The target is a MalT-like TPR region domain-containing protein from Hungatella hathewayi.

Target sequence: MSLSNRLIQQYQNSMTTNHSVFREVLKMTEECLTLAEHEFEKKGAVYMSLGNLYVTVEDWKKALEYFKLAKKQFTISNSRYLESAEMAIGIYENY

Starting nanobody, numbered sequentially rather than by an antibody scheme: DVQLVESGGGLVQPGGSLRLSCAASESILGFLWEAWYRQGPGEQRELVAVIVPRRPPKYADSVKGRFTISRDNAKNMVYLLMSNLRPEDTAVYYCNRGAFIPWGQGTQVTVSS

Folding the sequences together gives this model.
């Protein structure tokens, strides 16, 4: 999991200028979601990464949808990361 | 883990100015936002100012026209320039620079005659 998250961050950093890289990173991130299906906190973290990816391409509606999904997973798991999802929602709901 | 350190607070008279600084212990990869929050006594932490990628800054209505958020990428710094300060601006100010980064200690701003 820690290595997987670092790989996602590396791809997110490379995404700032290239849509074909965005699609590849998106596909990899969605595969991580399938692997995290039964672990609410991990699933929430993958949703946060998906939200971040859509912020990179200025798709605010999709980004917000994923941040809300992350909040749901973090609520279910009583995760210390719930506040991060709430902050993301509060920031991006006005775009 | 990235650690955030806020500085530049202090005691100032109404109408005064302060510049807050936010340093990070290392470069932040893939930032989602750079923001300032504040928390007054007995209050919840509230968003004051925020920068998101490729968009102009946004501000809480209570500080619009008086506060300016900015960033210096070369120094990895975020600033909050506060002008025309009022007693209701008294709070501990915190920066936040993306998901999963812990809150720093904050910096106290006190506006009093």

However plausible they look, all the structures and binding effects described here are computed, not measured.

What does L29->Y + G30->F do in the binder's CDR1? The variant ranks higher and becomes the running best. The old residues only graze the target, L29 at N13 and G30 at N13 and N52. Y29 now brushes target N5, R6 and Q9, and F30 brushes Q9. Larger rings may reach this helix more easily, but such faint contacts do not really explain the gain.

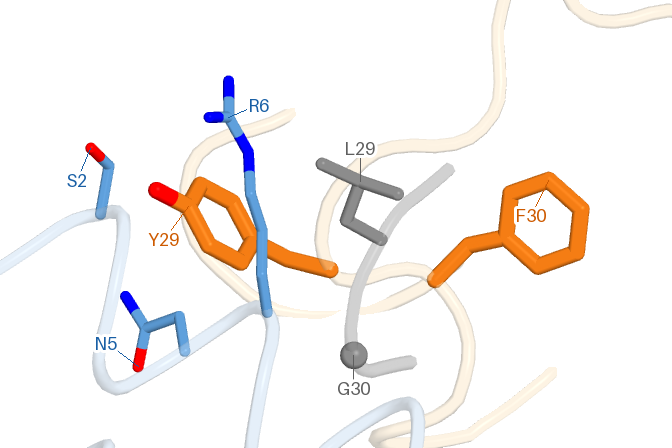
G30->F + L29->Y near target S2, N5 and R6, with the old binder laid onto the new pose, old side chains gray, new ones orange and target residues blue. Dashes in these pictures mark polar contacts in a single prediction; some don't hold up in repeat predictions, and the text doesn't count them.

How does Y29->M + R55->L + F100->L fare? It brings a large predicted loss. In CDR3, F100 lies against target A45, M48, F74, Y81 and S84, whereas leucine makes no lasting contact. In CDR2, L55 still meets target W60 and Y95, but the salt bridge to target E58 passes to binder R54. M29 merely grazes target N13. Losing the ring's broad nonpolar contact is a likely cause.

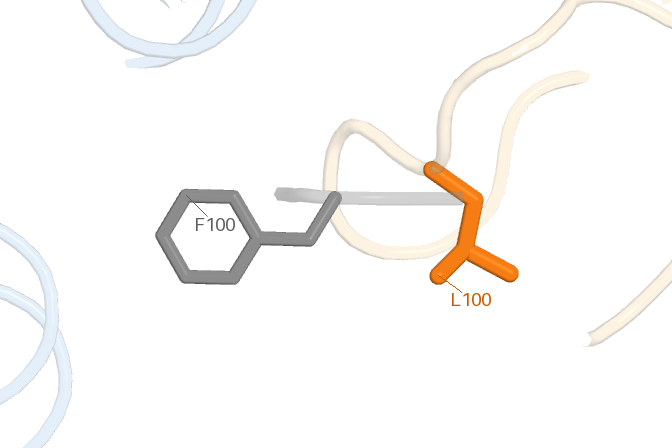
F100->L, with the old binder laid onto the new pose and no target residue near enough to draw.

What follows from W33->F + I101->P? This variant ranks lower. The smaller ring at CDR1 position 33 keeps target M87 and I91 but loses A88, and neither residue at 101 holds a contact. Binder F100 also leaves target A45, M48 and F74. A new salt bridge from binder D1 to target R80 apparently fails to offset the thinner packing.

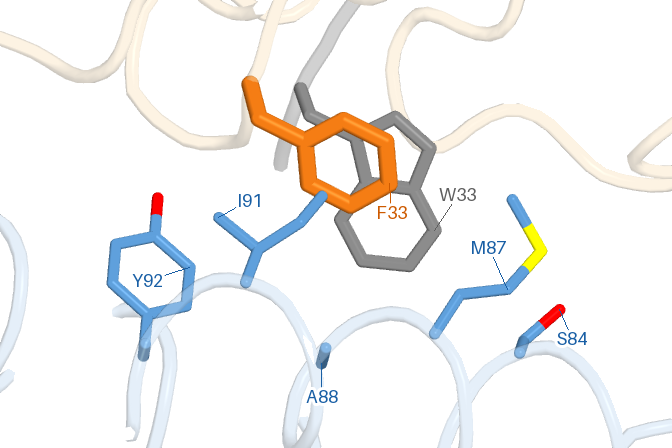
W33->F beside target S84, M87, A88, I91 and Y92.

Where does S27->G + Y29->F + L32->F + F100->P land? It ranks far lower. Position 27 stays clear of the target, F29 loses the tyrosine's light contacts, and F32 adds target I8 while keeping N52 and the backbone bond to Y92. Of the broad patch that F100 covers, proline retains only target Y81, again suggesting a cost to removing that ring.

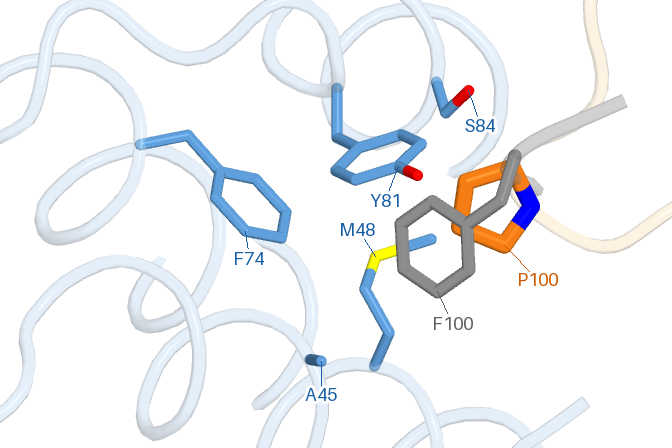
F100->P beside target A45, M48, F74, Y81 and S84.

What happens with L32->I + W33->F + G98->N? The result is a predicted gain and a new running best. The pose shifts, and I32 adds packing on target V55 and Y92 to its contact with N52. F33 rests on target I91 and Y92, giving up M87 and A88, while position 98 still has no stable partner. Binder D1, Y29 and F31 engage target R80, Q9 and Q12 respectively, although Y37 and F100 lose packing. Since W33->F also appears in a losing variant, the benefit probably depends on the combination.

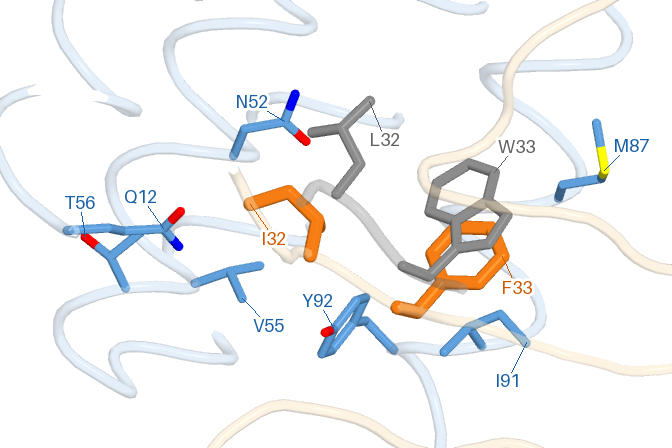
L32->I + W33->F among target Q12, N52, V55, T56, M87, I91 and Y92.

How does Y29->F + F30->L + F31->Y + V52->T compare? The predicted loss is large, and no reliable pose emerges. In the running best, Y29, F30 and F31 meet target N5, Q9 and Q12, while CDR2's V52 sits against target Y92 and Y95. A polar threonine may suit those rings less well than valine, but no single edit can be blamed.

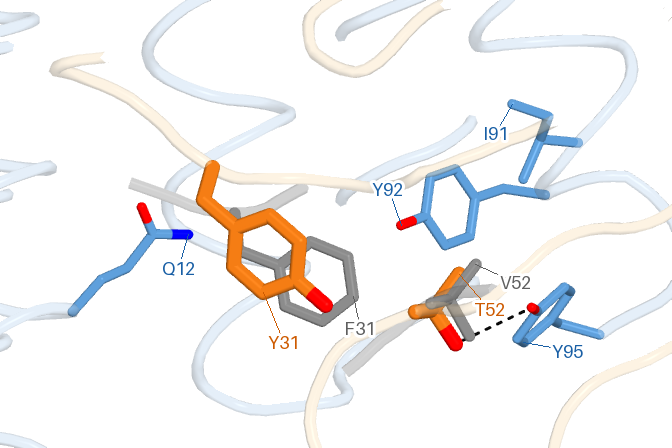
V52->T + F31->Y near target Q12, I91, Y92 and Y95.

What is the effect of F30->W + P53->Y? The variant falls lower in the ranking. W30 keeps target Q9 but loses N5, and Y53 in CDR2 meets target T56 in place of V55. Binder V52 gains target W60, but binder R54 loses its salt bridge to target E58. The bulkier residues seem to rearrange contacts without improving the fit.

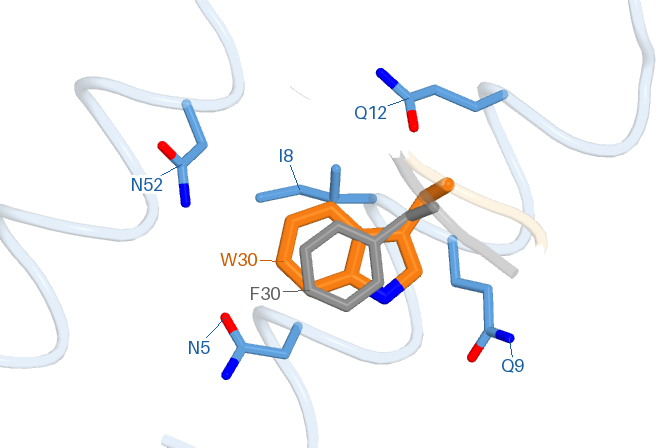
F30->W beside target N5, I8, Q9, Q12 and N52.

And Y29->E + F30->N + A99->G + I101->P? This one ranks higher and takes over as the running best. Where Y29 only leans on target Q9, E29 forms a salt bridge with R6, a hydrogen bond with S2 and a backbone bond with Q9. N30 hydrogen-bonds to target N5, where F30 only packs. G99 gives up alanine's firmer hold on target S84 and M87, and P101 keeps target R80 and Y81. Binder F31, I32 and F33 gain target N52, F67 and M87 respectively, while some packing on V55 and Y92 goes. Matching a polar helix face with polar partners plausibly helps, though no edit is tested alone.

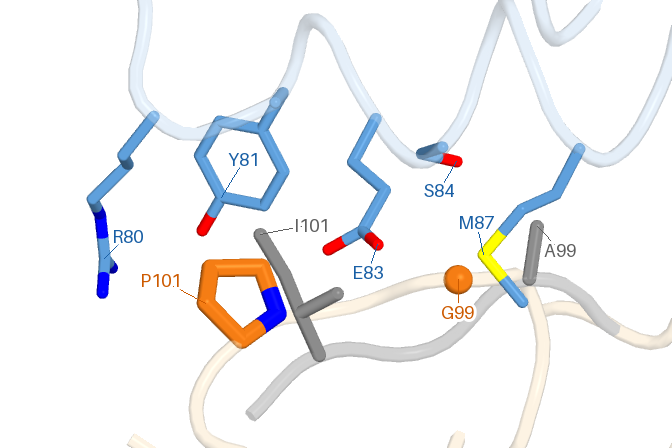
I101->P + A99->G beside target R80, Y81, E83, S84 and M87.

What comes of F31->T + R54->K + K58->V? It ranks far lower, with no dependable pose. In the running best, CDR2's R54 hydrogen-bonds to the backbone of target Y11, Q12, T16 and T56. Lysine keeps the charge but lacks arginine's flat, branched array of donors. Valine cannot reproduce the bond from binder K58 to the backbone of target N94, and removing the F31 ring may disturb its backbone bonds to target Q12 and N52.

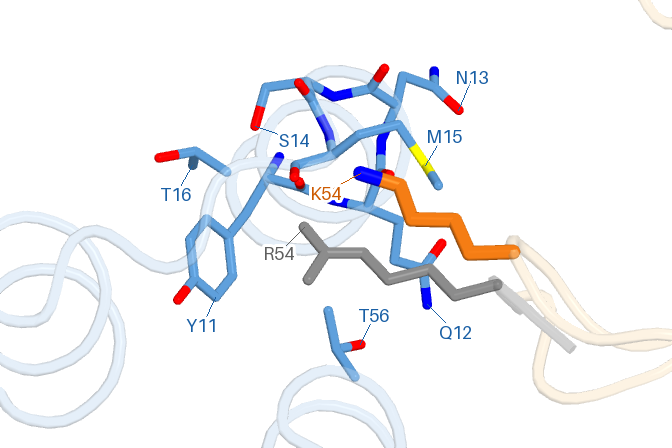
R54->K near target Y11, Q12, M15, T16 and T56, with the variant laid onto the earlier design's pose.

How does the binder respond to V50->M + G99->V? A large predicted loss follows, and the pose is uncertain. CDR2's V50 normally rests on target I91, and G99 skims target E83, S84 and M87. Both edits add bulk close to target helices, so crowding is possible, though there are no trustworthy new contacts to confirm it.

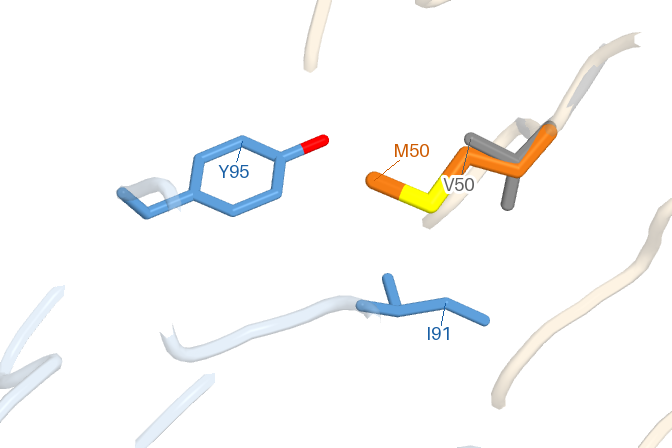
V50->M near target I91 and Y95, with the variant laid onto the earlier design's pose.

What about V50->I + R54->T? The ranking is far lower. I50 meets target I91 just as valine does. T54 touches target T56 and hydrogen-bonds to E58, but arginine's bonds to the target backbone vanish, along with its packing on M15. Binder K58 and N96 also let go of target N94 and M87. The contacts point mainly to position 54, although a cost from isoleucine cannot be excluded.

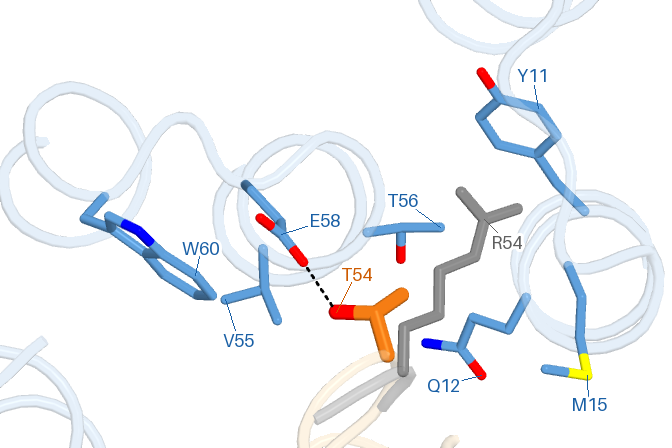
R54->T among target Y11, Q12, M15, V55, T56, E58 and W60.

How does E29->S + I32->L + R54->G + F100->R rank? It comes out lower. S29 keeps the backbone bond to target Q9 but loses S2 and R6. G54 only grazes target E58, and R100 trades packing on target Y81 for a faint touch on S84. L32 adds target V55 and Y92 to its packing, which may soften the loss. The drop is smaller than in the other variants lacking R54, so that arginine is unlikely to decide the outcome alone.

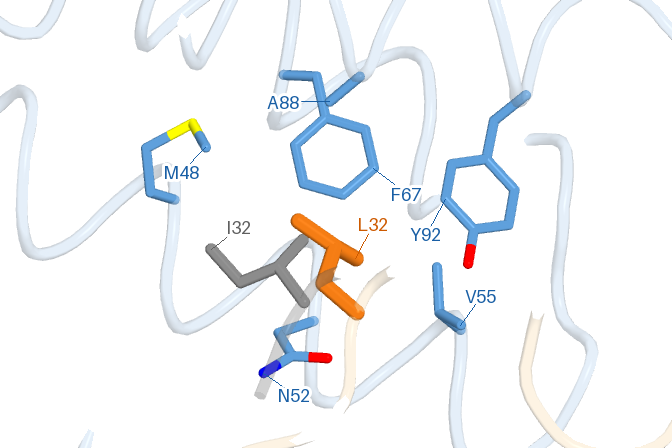
I32->L among target M48, N52, V55, F67, A88 and Y92.

What does F31->L + P53->R + R54->K produce? It gives a large predicted loss. L31 barely reaches target Q12, and the backbone bonds at that position disappear. R53 lies on target V55 and T56, leaving Q12, while K54 finds no steady partner. Binder I32 also loses target F67 and its bond to Y92. Positive charge in this loop seems a poor substitute for a well-placed arginine.

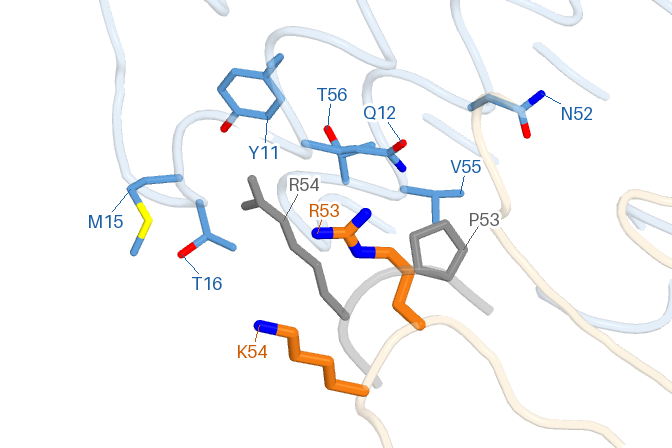
R54->K + P53->R near target Y11, Q12, M15, T16, N52, V55 and T56.

What is the outcome of F31->L + F33->L? The variant ranks far lower and has no convincing pose. In the running best, F33 covers target M87, A88 and I91, while F31 bonds to target Q12 and N52 through the backbone. Leucine is still hydrophobic, so ring size and shape may matter, for direct packing at 33 and perhaps for the conformation of CDR1 at 31.

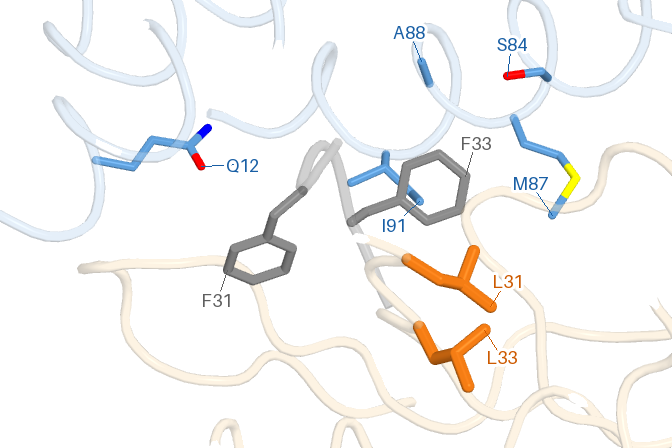
F33->L + F31->L near target Q12, S84, M87, A88 and I91, with the variant laid onto the earlier design's pose.

Where does F31->T + I32->V + P53->Y + R54->N leave the design? It ranks far lower, in a different pose. T31 and N54 make no stable contact. V32 moves from target N52, F67 and Y92 to A45 and V46, and Y53 moves from target Q12 and V55 to L35. Changing both loops together appears to remove the bonds that hold the binder in place.

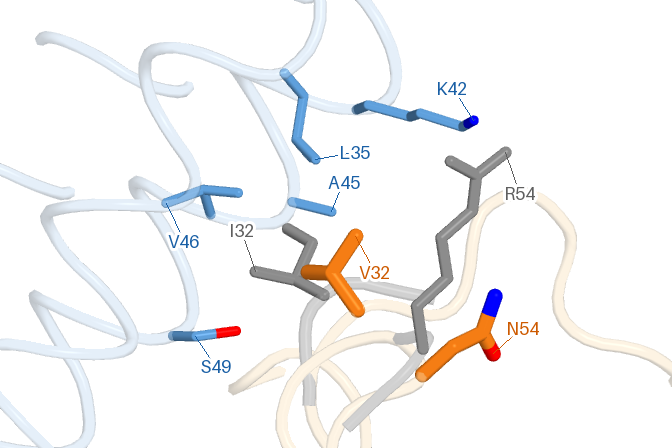
R54->N + I32->V near target L35, K42, A45, V46 and S49, with the old binder laid onto the new pose.

How does F33->I + V50->I turn out? The predicted loss is large, with no pose that can be trusted. Both original residues press on target I91, and F33 also spans target M87 and A88. The earlier variant with I50 keeps its contact there, so suspicion falls more on position 33, where a branched chain may not replace a flat ring.

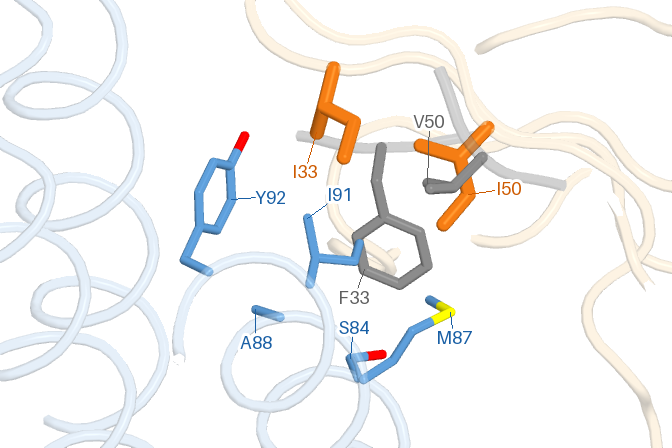
F33->I + V50->I beside target S84, M87, A88, I91 and Y92.

What happens under N30->D + F31->A + G99->I + P101->N? It ranks far lower, without a reliable pose. The edits alter N30's hydrogen bond partner for target N5, remove the F31 ring, add bulk beside target S84 and M87, and replace the proline resting on target R80 and Y81. Losses also accompany the other replacements of F31 and G99, but the individual effects cannot be separated.

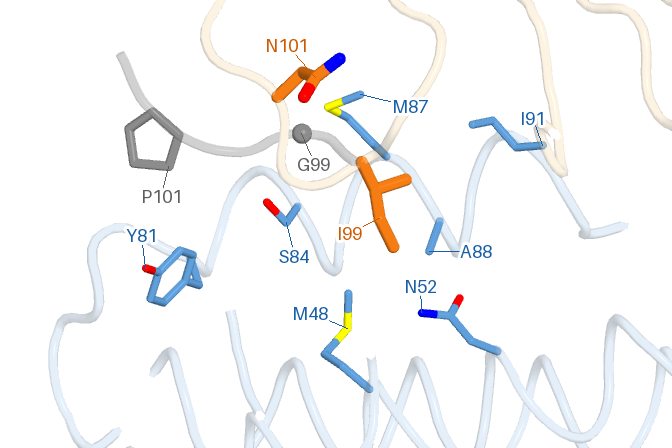
G99->I + P101->N near target M48, N52, Y81, S84, M87, A88 and I91.

What does E29->M + R55->K + K58->R + P101->F do? The outcome is a large predicted loss. M29 only brushes target Q9, giving up S2 and the salt bridge to R6. K55 lies on target W60 and Y95 but loses the salt bridge to E58. R58 bonds to target I91 and Y95 in place of N94, and F101 trades target R80 for E83 and M87 while keeping Y81. The new packing apparently cannot make up for the lost charge pairs.

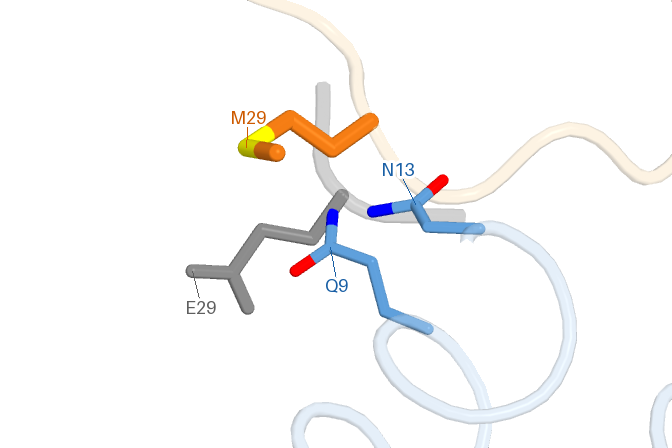
E29->M near target Q9 and N13, with the old binder laid onto the new pose.

The best design overall carries L29->E + G30->N + L32->I + W33->F + G98->N + A99->G + I101->P. It ranks far higher than the start, and its interface is predicted with confidence.

Final sequence: DVQLVESGGGLVQPGGSLRLSCAASESIENFIFEAWYRQGPGEQRELVAVIVPRRPPKYADSVKGRFTISRDNAKNMVYLLMSNLRPEDTAVYYCNRNGFPPWGQGTQVTVSS

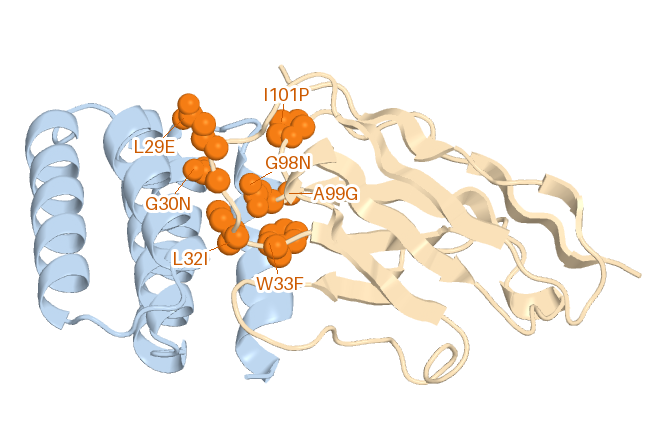
The whole final complex, with the target pale blue, the binder pale orange and side chains that differ from the start as orange spheres.

The edits always come in groups, so these preferences are inferences. Against the polar helix bearing target S2, N5, R6 and Q9, the predictions favor an acidic residue at binder position 29 and a hydrogen-bonding amide at 30. They favor phenylalanine at binder 31, isoleucine at 32 against target N52 and F67, and an aromatic ring at 33 over target M87, A88 and I91.

In CDR2, they favor compact valines at 50 and 52 against target I91, Y92 and Y95, with proline at 53. Binder R54 supplies hydrogen bonds to the target backbone, R55 pairs with target E58, and K58 reaches target N94. In CDR3, a small residue at 99 and F100 with P101 suit the surface around target R80, Y81 and S84. Framework residues D1, Y37 and W103 complete the interface at target R80, E83 and M87.

The predictions argue against replacing binder F31 or F100, putting an aliphatic chain at 33, adding bulk at 50, 53 or 99, and treating lysine as equivalent to arginine at 54 or 55.